Substitutions in a nanobody against a Paenibacillus SAV0927 family protein

A glutamate on a helix of the target, a SAV0927 family protein from Paenibacillus, forms a salt bridge with an arginine of the starting nanobody. The rest of the site is largely helical too, and the nanobody meets it mainly through its second binding loop, CDR2, with help from CDR1 and CDR3.

Target sequence: MYEHLYEVTEQANVSFIGWAAEQGRYDFALIYSNHFIGKTLVVCMQTGRSTLLSEEDLTPEQVRVSFQLEDMTSAKEAVQILSTRIPALQVRDQY

Starting nanobody: QVQLQESGGGLVQAGGSLRLSCAASGNSRGTGYMGWYRQAPGKEREFVAAINRAGYREYADSVKGRFTISRDNAKNTVYLQMNSLKPEDTAVYYCASALGDYWGQGTQVTVSS

Computed backbone of the complex, before any changes:
């Protein structure tokens, strides 16, 4: 038996972007939703890893670890690509 | 649509310093990865430095240790501090998105010997 805590439904925008890296192909899905506390949910389809990102998280080391990318070159490419697609943190955290 | 405006260029003697500024206006998503390119007479435009909003920085090998890129996210402005300038740094410096989608008009930097 479980307790239902909440249920919310929304229609959300999803963007798909793929690129060719030295080690092969990467495909990212970017899910934009207000439920993500001003962050974007990003899924790497090749590694199966997902994480919530804001623009302040976009460094090669953090991206490499979050998605388990094969090398630092792929991580740098991912940072360049994501840096123009991840919005700034939402102002909702200011009180 | 992003508009980029450079400033801070000029004439300086070798060994001197200059600080370039690039103010961006318009769509904020287009400014998430910004940088500097330069073009000397008779040469192709070359990459100098870039920075994203997280502070991740890239530099061309020819400027590492001498140039520092920075940004003020609140002002949507990117800076290039150029130290230990050499005559071969003489060029028109362009602010751009790092992917080359938007370009400024350029500012001349001339380094005399």

Every structure and outcome here comes from computer predictions, not measurement. Numbering runs sequentially along each chain and follows no antibody scheme. All substitutions are in the nanobody, and each trial is compared with the baseline, the best design up to that point.

Trial 1. In Gly32Glu+Asn52Val, the original CDR1 glycine grazes target Ser83, while the CDR2 asparagine hydrogen-bonds to that serine and to the backbone of target Leu58. What is the predicted verdict? Result: Detrimental. The variant cannot be placed reliably on the target. Valine's side chain cannot hydrogen-bond, and glutamate adds bulk and charge, so either could be responsible.

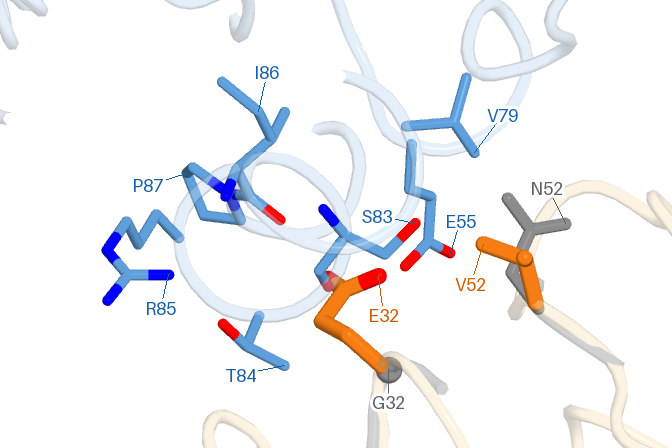
Gly32Glu+Asn52Val is laid onto the baseline pose, with old side chains gray, new ones orange, and target residues, including Glu55, Val79 and Ser83, blue. Throughout, dashed lines are the polar contacts of just the one model drawn; the text goes by what most predictions agree on, which may be fewer bonds.

Trial 2. Tyr33Asp replaces a CDR1 ring that rests against target Gln80. Is the variant predicted to bind more strongly than the baseline? Result: No, weaker. Its position on the target is uncertain. A short, charged aspartate probably cannot supply the broad surface that tyrosine lays against the glutamine.

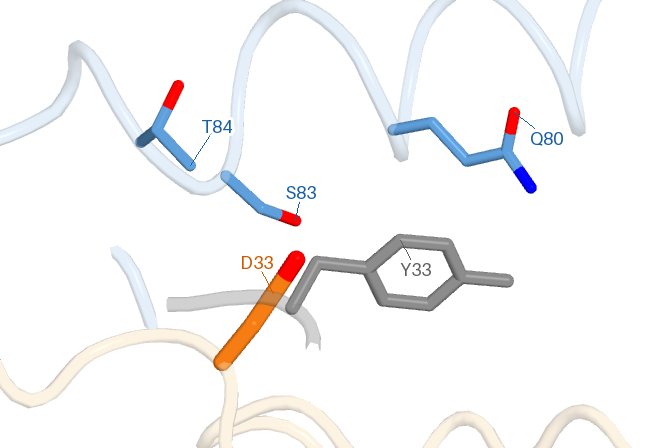
Tyr33Asp is shown with target Gln80, Ser83 and Thr84.

Trial 3. Gly32Gln+Asn52Val changes the glycine beside target Ser83 and the asparagine bonded to target Leu58 and Ser83. Does the prediction agree that this makes a better binder? Result: It disagrees; modelled binding is worse. No dependable complex emerges. Glutamine is neutral, so the added charge in trial 1 is unlikely to be the whole problem.

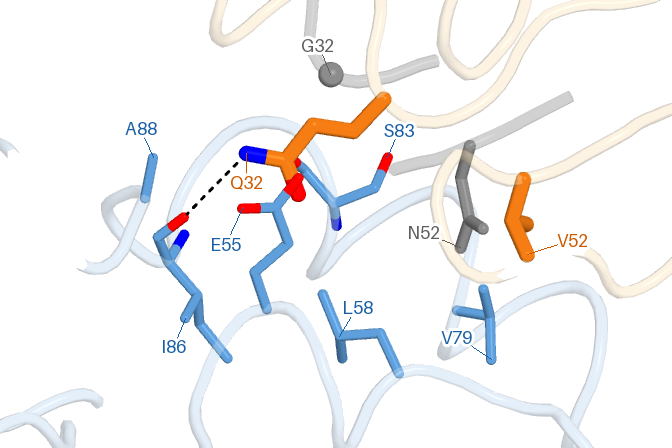
Gly32Gln+Asn52Val is shown with target Leu58, Val79 and Ser83.

Trial 4. Arg29Asn shortens a CDR1 residue that brushes target Thr84 and Pro87. Is it predicted to be affinity-enhancing, affinity-reducing or affinity-neutral? Result: Affinity-neutral, so it is not kept. Asn29 settles against target Pro87. The arginine's length and charge seem to contribute little.

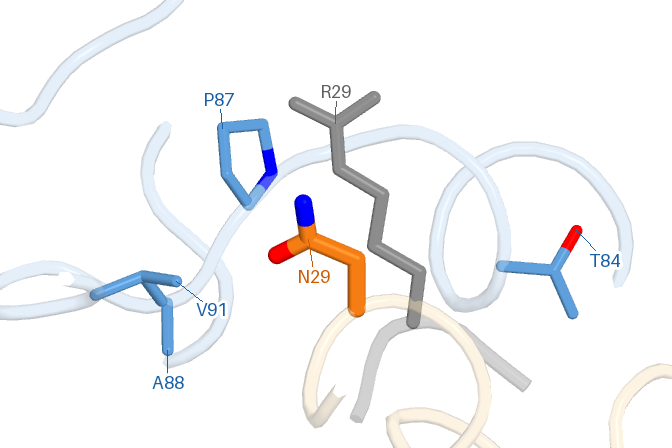
Arg29Asn appears beside target Thr84, Pro87 and Ala88.

Trial 5. Arg29Asn+Gly30Leu+Leu99Glu spans CDR1 and CDR3. Arg29 skims target Thr84 and Pro87, Gly30 has no consistent partner, and Leu99 leans on target Thr84. What is the computed verdict? Result: Detrimental. The variant's contacts cannot be read with confidence. Since Arg29Asn alone is neutral, the cost probably comes from the other substitutions or from the combination.

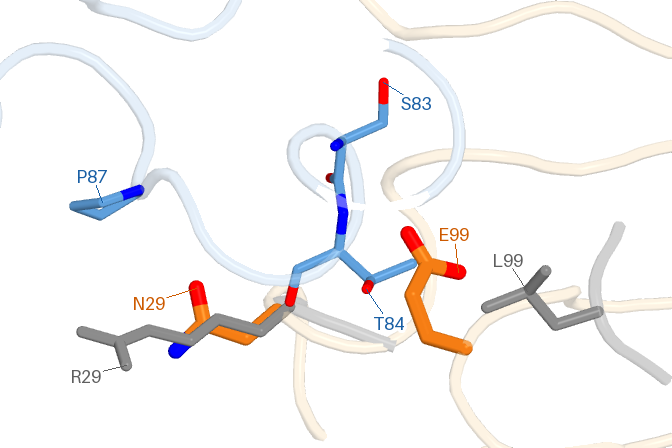
Arg29Asn and Leu99Glu are overlaid on the baseline pose near target Ser83, Thr84 and Pro87.

Trial 6. Ala54Ser+Ala98Ile+Leu99Phe alters Ala54, tucked against target Glu56 and Leu58, Ala98, which lacks a regular contact, and Leu99, against target Thr84. Is stronger binding expected? Result: No, weaker. No clear binding arrangement is found. A hydroxyl may suit the CDR2 contact poorly, or the larger side chains may crowd CDR3.

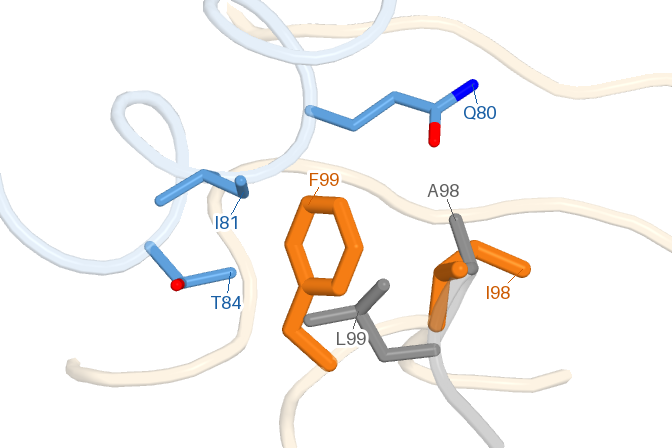
Ala98Ile and Leu99Phe are overlaid on the baseline pose near target Gln80, Ile81 and Thr84.

Trial 7. Arg53His+Tyr56Leu replaces the CDR2 arginine salt-bridged to target Glu55 and the ring lying on target Pro60, Lys76 and Val79. Does the claim of better binding hold? Result: No; predicted binding is worse. The variant has no trustworthy placement. Histidine, shorter and mostly uncharged, probably loses the salt bridge, and leucine may cover less of the helix surface.

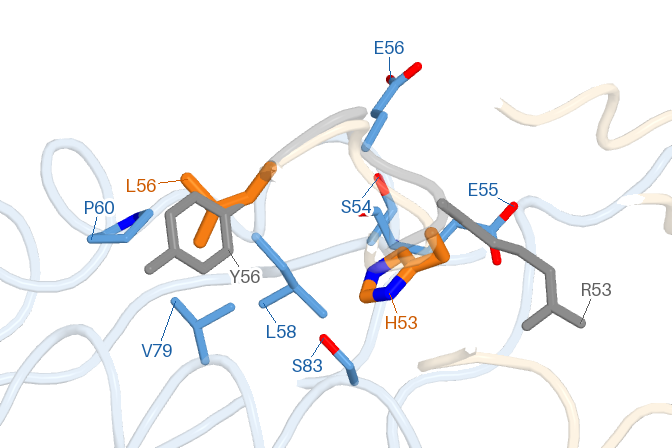
Arg53His+Tyr56Leu is overlaid on the baseline pose near target Glu55, Pro60 and Val79.

Trial 8. Arg29Asn+Ala98Gly+Gly100Pro changes the arginine near target Thr84 and Pro87, plus two CDR3 residues without lasting target contacts. How should its predicted effect be categorised? Result: Affinity-enhancing, and the variant becomes the baseline. Asn29 lightly meets target Ser83, Thr84 and Ile86 through Ala88, while Gly98 grazes target Gln80 and Thr84. Pro100 finds no regular partner, but the unchanged Leu99 gains packing against target Gln80. Glycine frees the backbone and proline restricts it, so a reshaped CDR3 is a plausible cause, though no single substitution can take the credit.

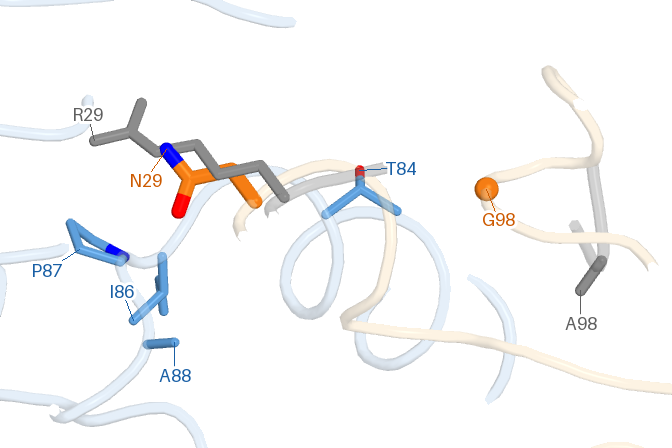
Arg29Asn and Ala98Gly appear with target Thr84, Ile86, Pro87 and Ala88.

Trial 9. Tyr56Phe removes the hydroxyl from a ring that now rests on target Pro60. What verdict does the prediction give? Result: Detrimental. Phe56 lies against target Pro60, Lys76 and Val79, so the contacts do not explain the loss.

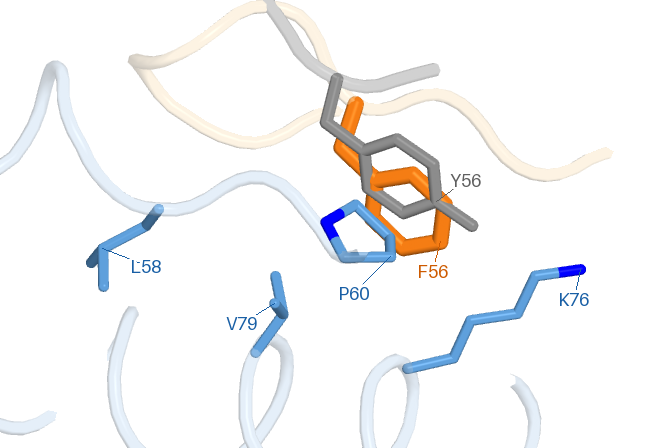
Tyr56Phe is shown with target Leu58, Pro60, Lys76 and Val79.

Trial 10. Ala54Trp enlarges the CDR2 residue that sits against target Glu56 and Leu58. Is this variant modelled as a stronger binder? Result: No, much weaker. It takes up no convincing position. The likely reason is that an indole ring cannot fit where a methyl group already meets the target.

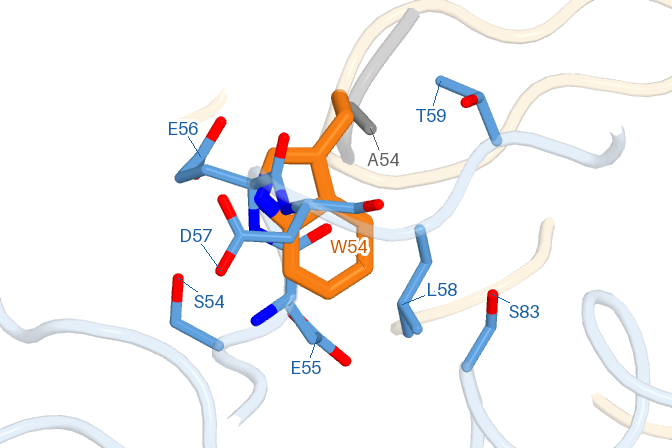
Ala54Trp is overlaid on the baseline pose near target Glu55, Glu56 and Leu58.

Trial 11. Asn52Leu replaces the amide that hydrogen-bonds to the target's Leu58 backbone and Ser83. Would the prediction agree that binding improves? Result: It disagrees; computed binding is far worse. The complex is poorly defined. Leucine is similar in size but nonpolar, which suggests that the hydrogen bonds are what matter, in keeping with the valine variants.

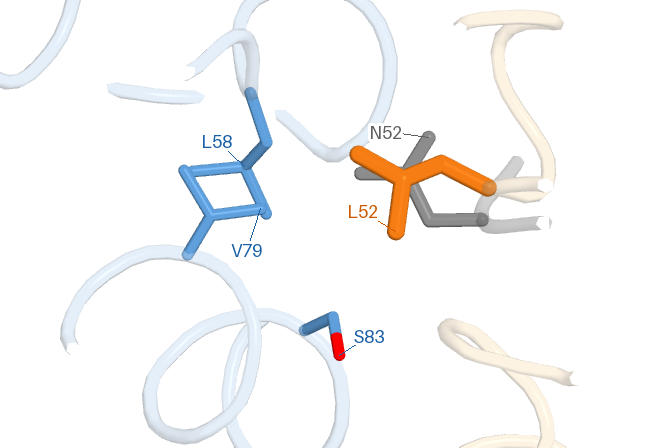
Asn52Leu appears beside target Leu58, Val79 and Ser83.

Trial 12. Gly32Val+Tyr33Phe alters the glycine grazing target Ser83 and the ring now resting on target Gln80 and Ser83. Which category is predicted? Result: Affinity-reducing, by a large margin. No reliable contacts can be assigned. Branched valine may crowd the helix or distort CDR1, but loss of the tyrosine hydroxyl could also contribute.

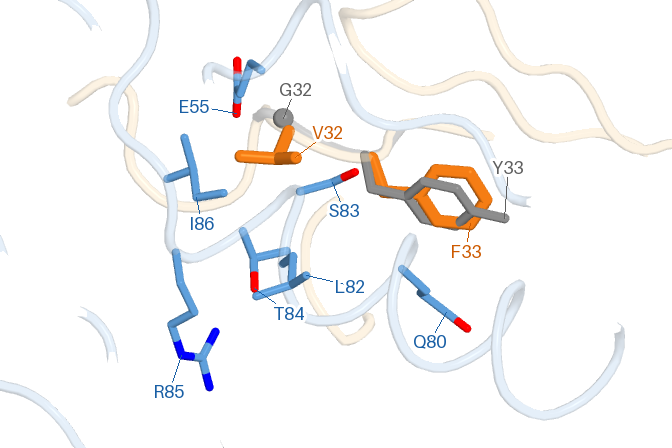
Gly32Val+Tyr33Phe is overlaid on the baseline pose near target Gln80, Ser83 and Thr84.

Trial 13. Ser28Ile+Leu99Glu changes a CDR1 serine just reaching target Ala88 and the CDR3 leucine lying across target Gln80, Ile81 and Thr84. What is the modelled verdict? Result: Beneficial, and both substitutions enter the baseline. Ile28 packs against target Ala88. Glu99 rests on and hydrogen-bonds to target Thr84, and forms a salt bridge with target Arg85. The nonpolar contact, the charge pairing or both could supply the gain. Leu99Glu also belongs to the losing variant of trial 5, so its surroundings may matter.

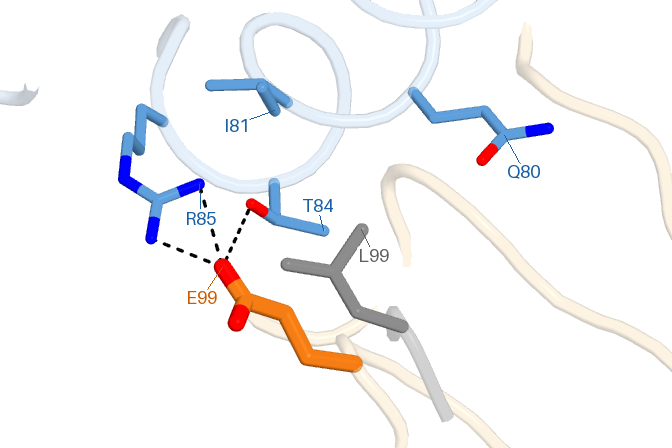
Leu99Glu is shown with target Gln80, Ile81, Thr84 and Arg85.

Trial 14. Asn52Gln+Ala54Asn lengthens the amide bonded to target Leu58 and Ser83 and replaces the methyl against target Glu56 and Leu58. Is the variant predicted to be stronger? Result: No, weaker. Gln52 keeps the bond to the target's Leu58 backbone but loses Ser83, and Asn54 bonds to the target backbone at Glu55 and Leu58. The nanobody shifts: Tyr56 meets target Thr59, the Gly98 backbone bonds to target Gln80, and Tyr33 leaves target Ser83. The new bonds apparently do not repay the lost hold on that serine.

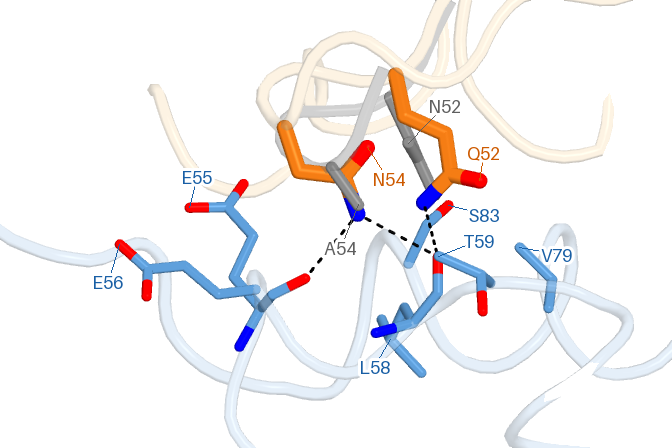
Asn52Gln+Ala54Asn appears with target Glu55, Glu56, Leu58 and Ser83.

Trial 15. Gly32Ala adds a methyl group where the nanobody brushes target Ser83. Claim: it makes a better binder. Agree or disagree? Result: Disagree; it is predicted to bind worse. Ala32 makes only glancing contact with target Ser83 and Thr84, which does not explain the drop. The loop may need glycine's small size or backbone freedom, as would fit the larger replacements too.

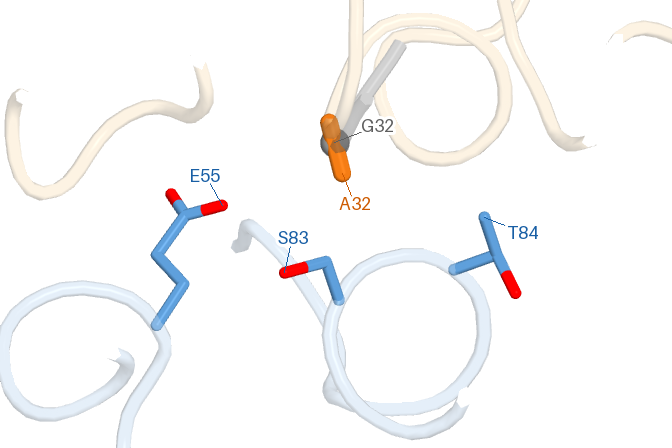
Gly32Ala is shown with target Glu55, Ser83 and Thr84.

Trial 16. Tyr56Phe returns on the present baseline, where the tyrosine lies on target Pro60, Lys76 and Val79. How is its computed effect categorised? Result: Affinity-neutral, and tyrosine stays. Phe56 keeps the same partners, so the ring seems sufficient here, although trial 9 cautions against treating the hydroxyl as always dispensable.

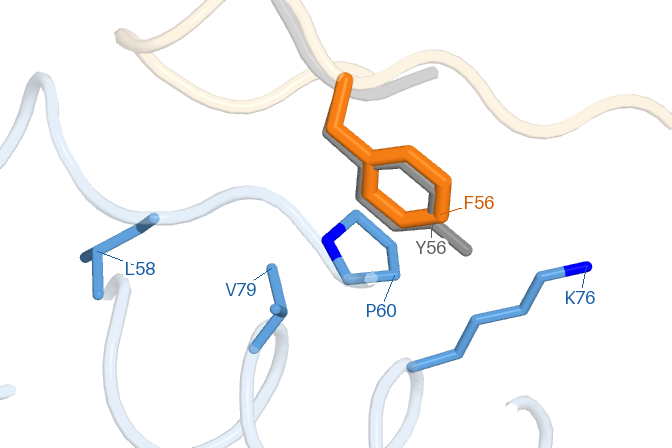
Tyr56Phe appears beside target Leu58, Pro60, Lys76 and Val79.

Trial 17. Gly32Ser+Tyr33Thr+Arg53Tyr replaces the glycine near target Ser83, the ring on target Gln80 and Ser83, and the arginine paired with target Glu55. What verdict is predicted? Result: Strongly detrimental. No credible binding position is found. Filling the glycine position, shrinking the ring to threonine and removing the positive charge could each be costly.

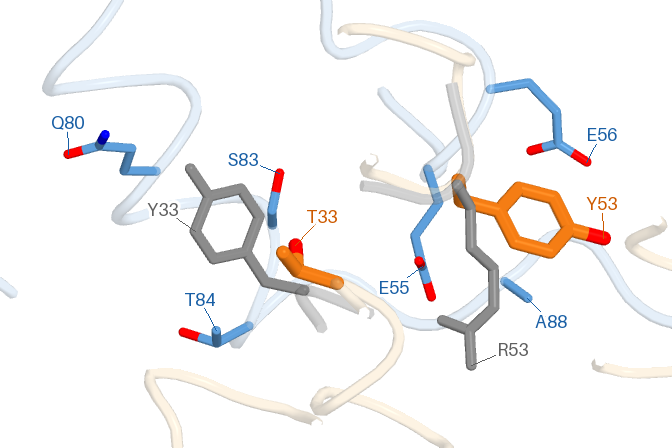
Tyr33Thr and Arg53Tyr are shown with target Glu55, Gln80 and Ser83.

Trial 18. Gly30Leu adds a nonpolar side chain at a CDR1 position with no persistent target contact. Is it expected to bind more strongly than the baseline? Result: Yes, stronger, and it is carried forward. Leu30 only grazes target Thr84, which hardly explains the gain; replacing glycine may steady the loop. The baseline now holds every substitution from trial 5, suggesting that their value depends on the accompanying changes at nanobody positions 28, 98 or 100.

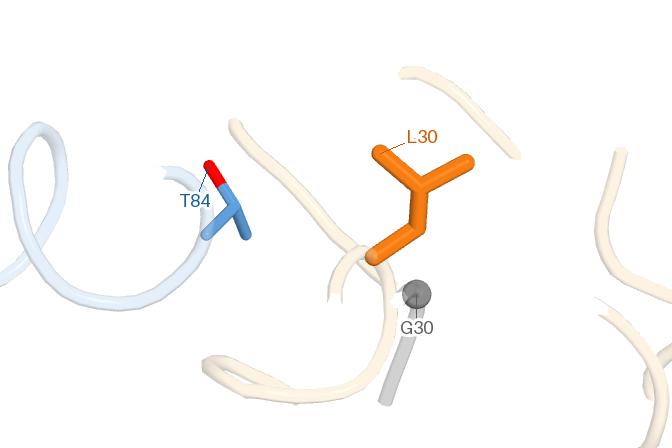
Gly30Leu appears beside target Thr84.

Trial 19. Asn29Leu+Gly32Arg+Tyr56Leu changes an asparagine now hydrogen-bonded to the backbone of target Ala88, the glycine skimming target Ser83 and Thr84, and the ring on target Pro60. Does the prediction support a claim of better binding? Result: No; modelled binding is far worse. The variant's placement is unresolved. A lost hydrogen bond, a bulky arginine and reduced ring packing are all possible causes.

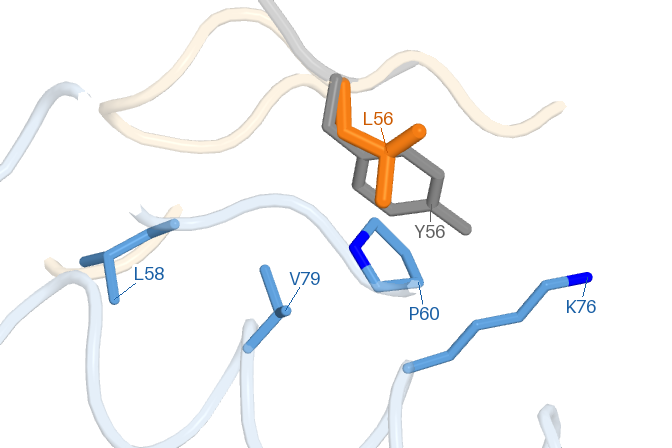
Tyr56Leu is overlaid on the baseline pose near target Pro60, Lys76 and Val79.

The best design overall is the one from trial 18, carrying Ser28Ile+Arg29Asn+Gly30Leu+Ala98Gly+Leu99Glu+Gly100Pro. It is predicted to bind far better than the starting nanobody, with moderate confidence in the modelled interface.

Final nanobody: QVQLQESGGGLVQAGGSLRLSCAASGNINLTGYMGWYRQAPGKEREFVAAINRAGYREYADSVKGRFTISRDNAKNTVYLQMNSLKPEDTAVYYCASGEPDYWGQGTQVTVSS

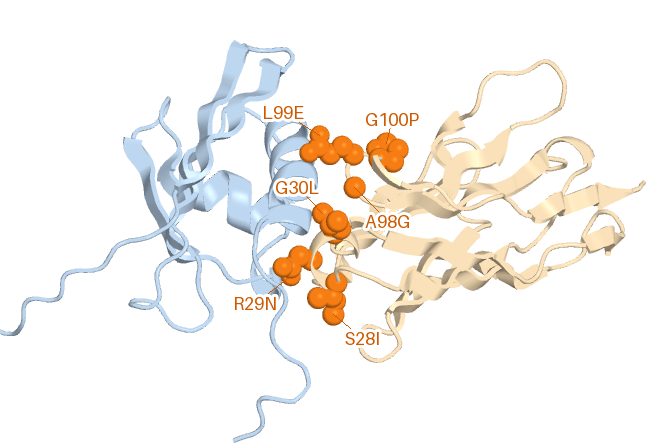
The whole final complex shows the target in pale blue, the nanobody in pale orange, and side chains that differ from the start as orange spheres.

What does this target want from a binder? The predictions favor keeping the CDR2 core: Asn52 to hydrogen-bond with the target's Leu58 backbone and Ser83, a small Ala54 against target Glu56, and an aromatic ring at position 56, most safely tyrosine, on target Pro60. They also favor a positive Arg53 opposite target Glu55, though it is only ever replaced alongside other residues. In CDR1, they favor glycine at 32 and tyrosine at 33, whose ring covers target Gln80 and Ser83.

The predicted gains lie around that core: nonpolar Ile28 against target Ala88, Asn29 bonded to the same residue's backbone, Leu30 near target Thr84, and acidic Glu99, flanked by Gly98 and Pro100, facing target Arg85. Only Leu30 shows a benefit as a single substitution, so the others are best treated as a set. The predictions argue against any side chain at nanobody position 32, a short polar residue at 33, a nonpolar one at 52, and bulk at 54.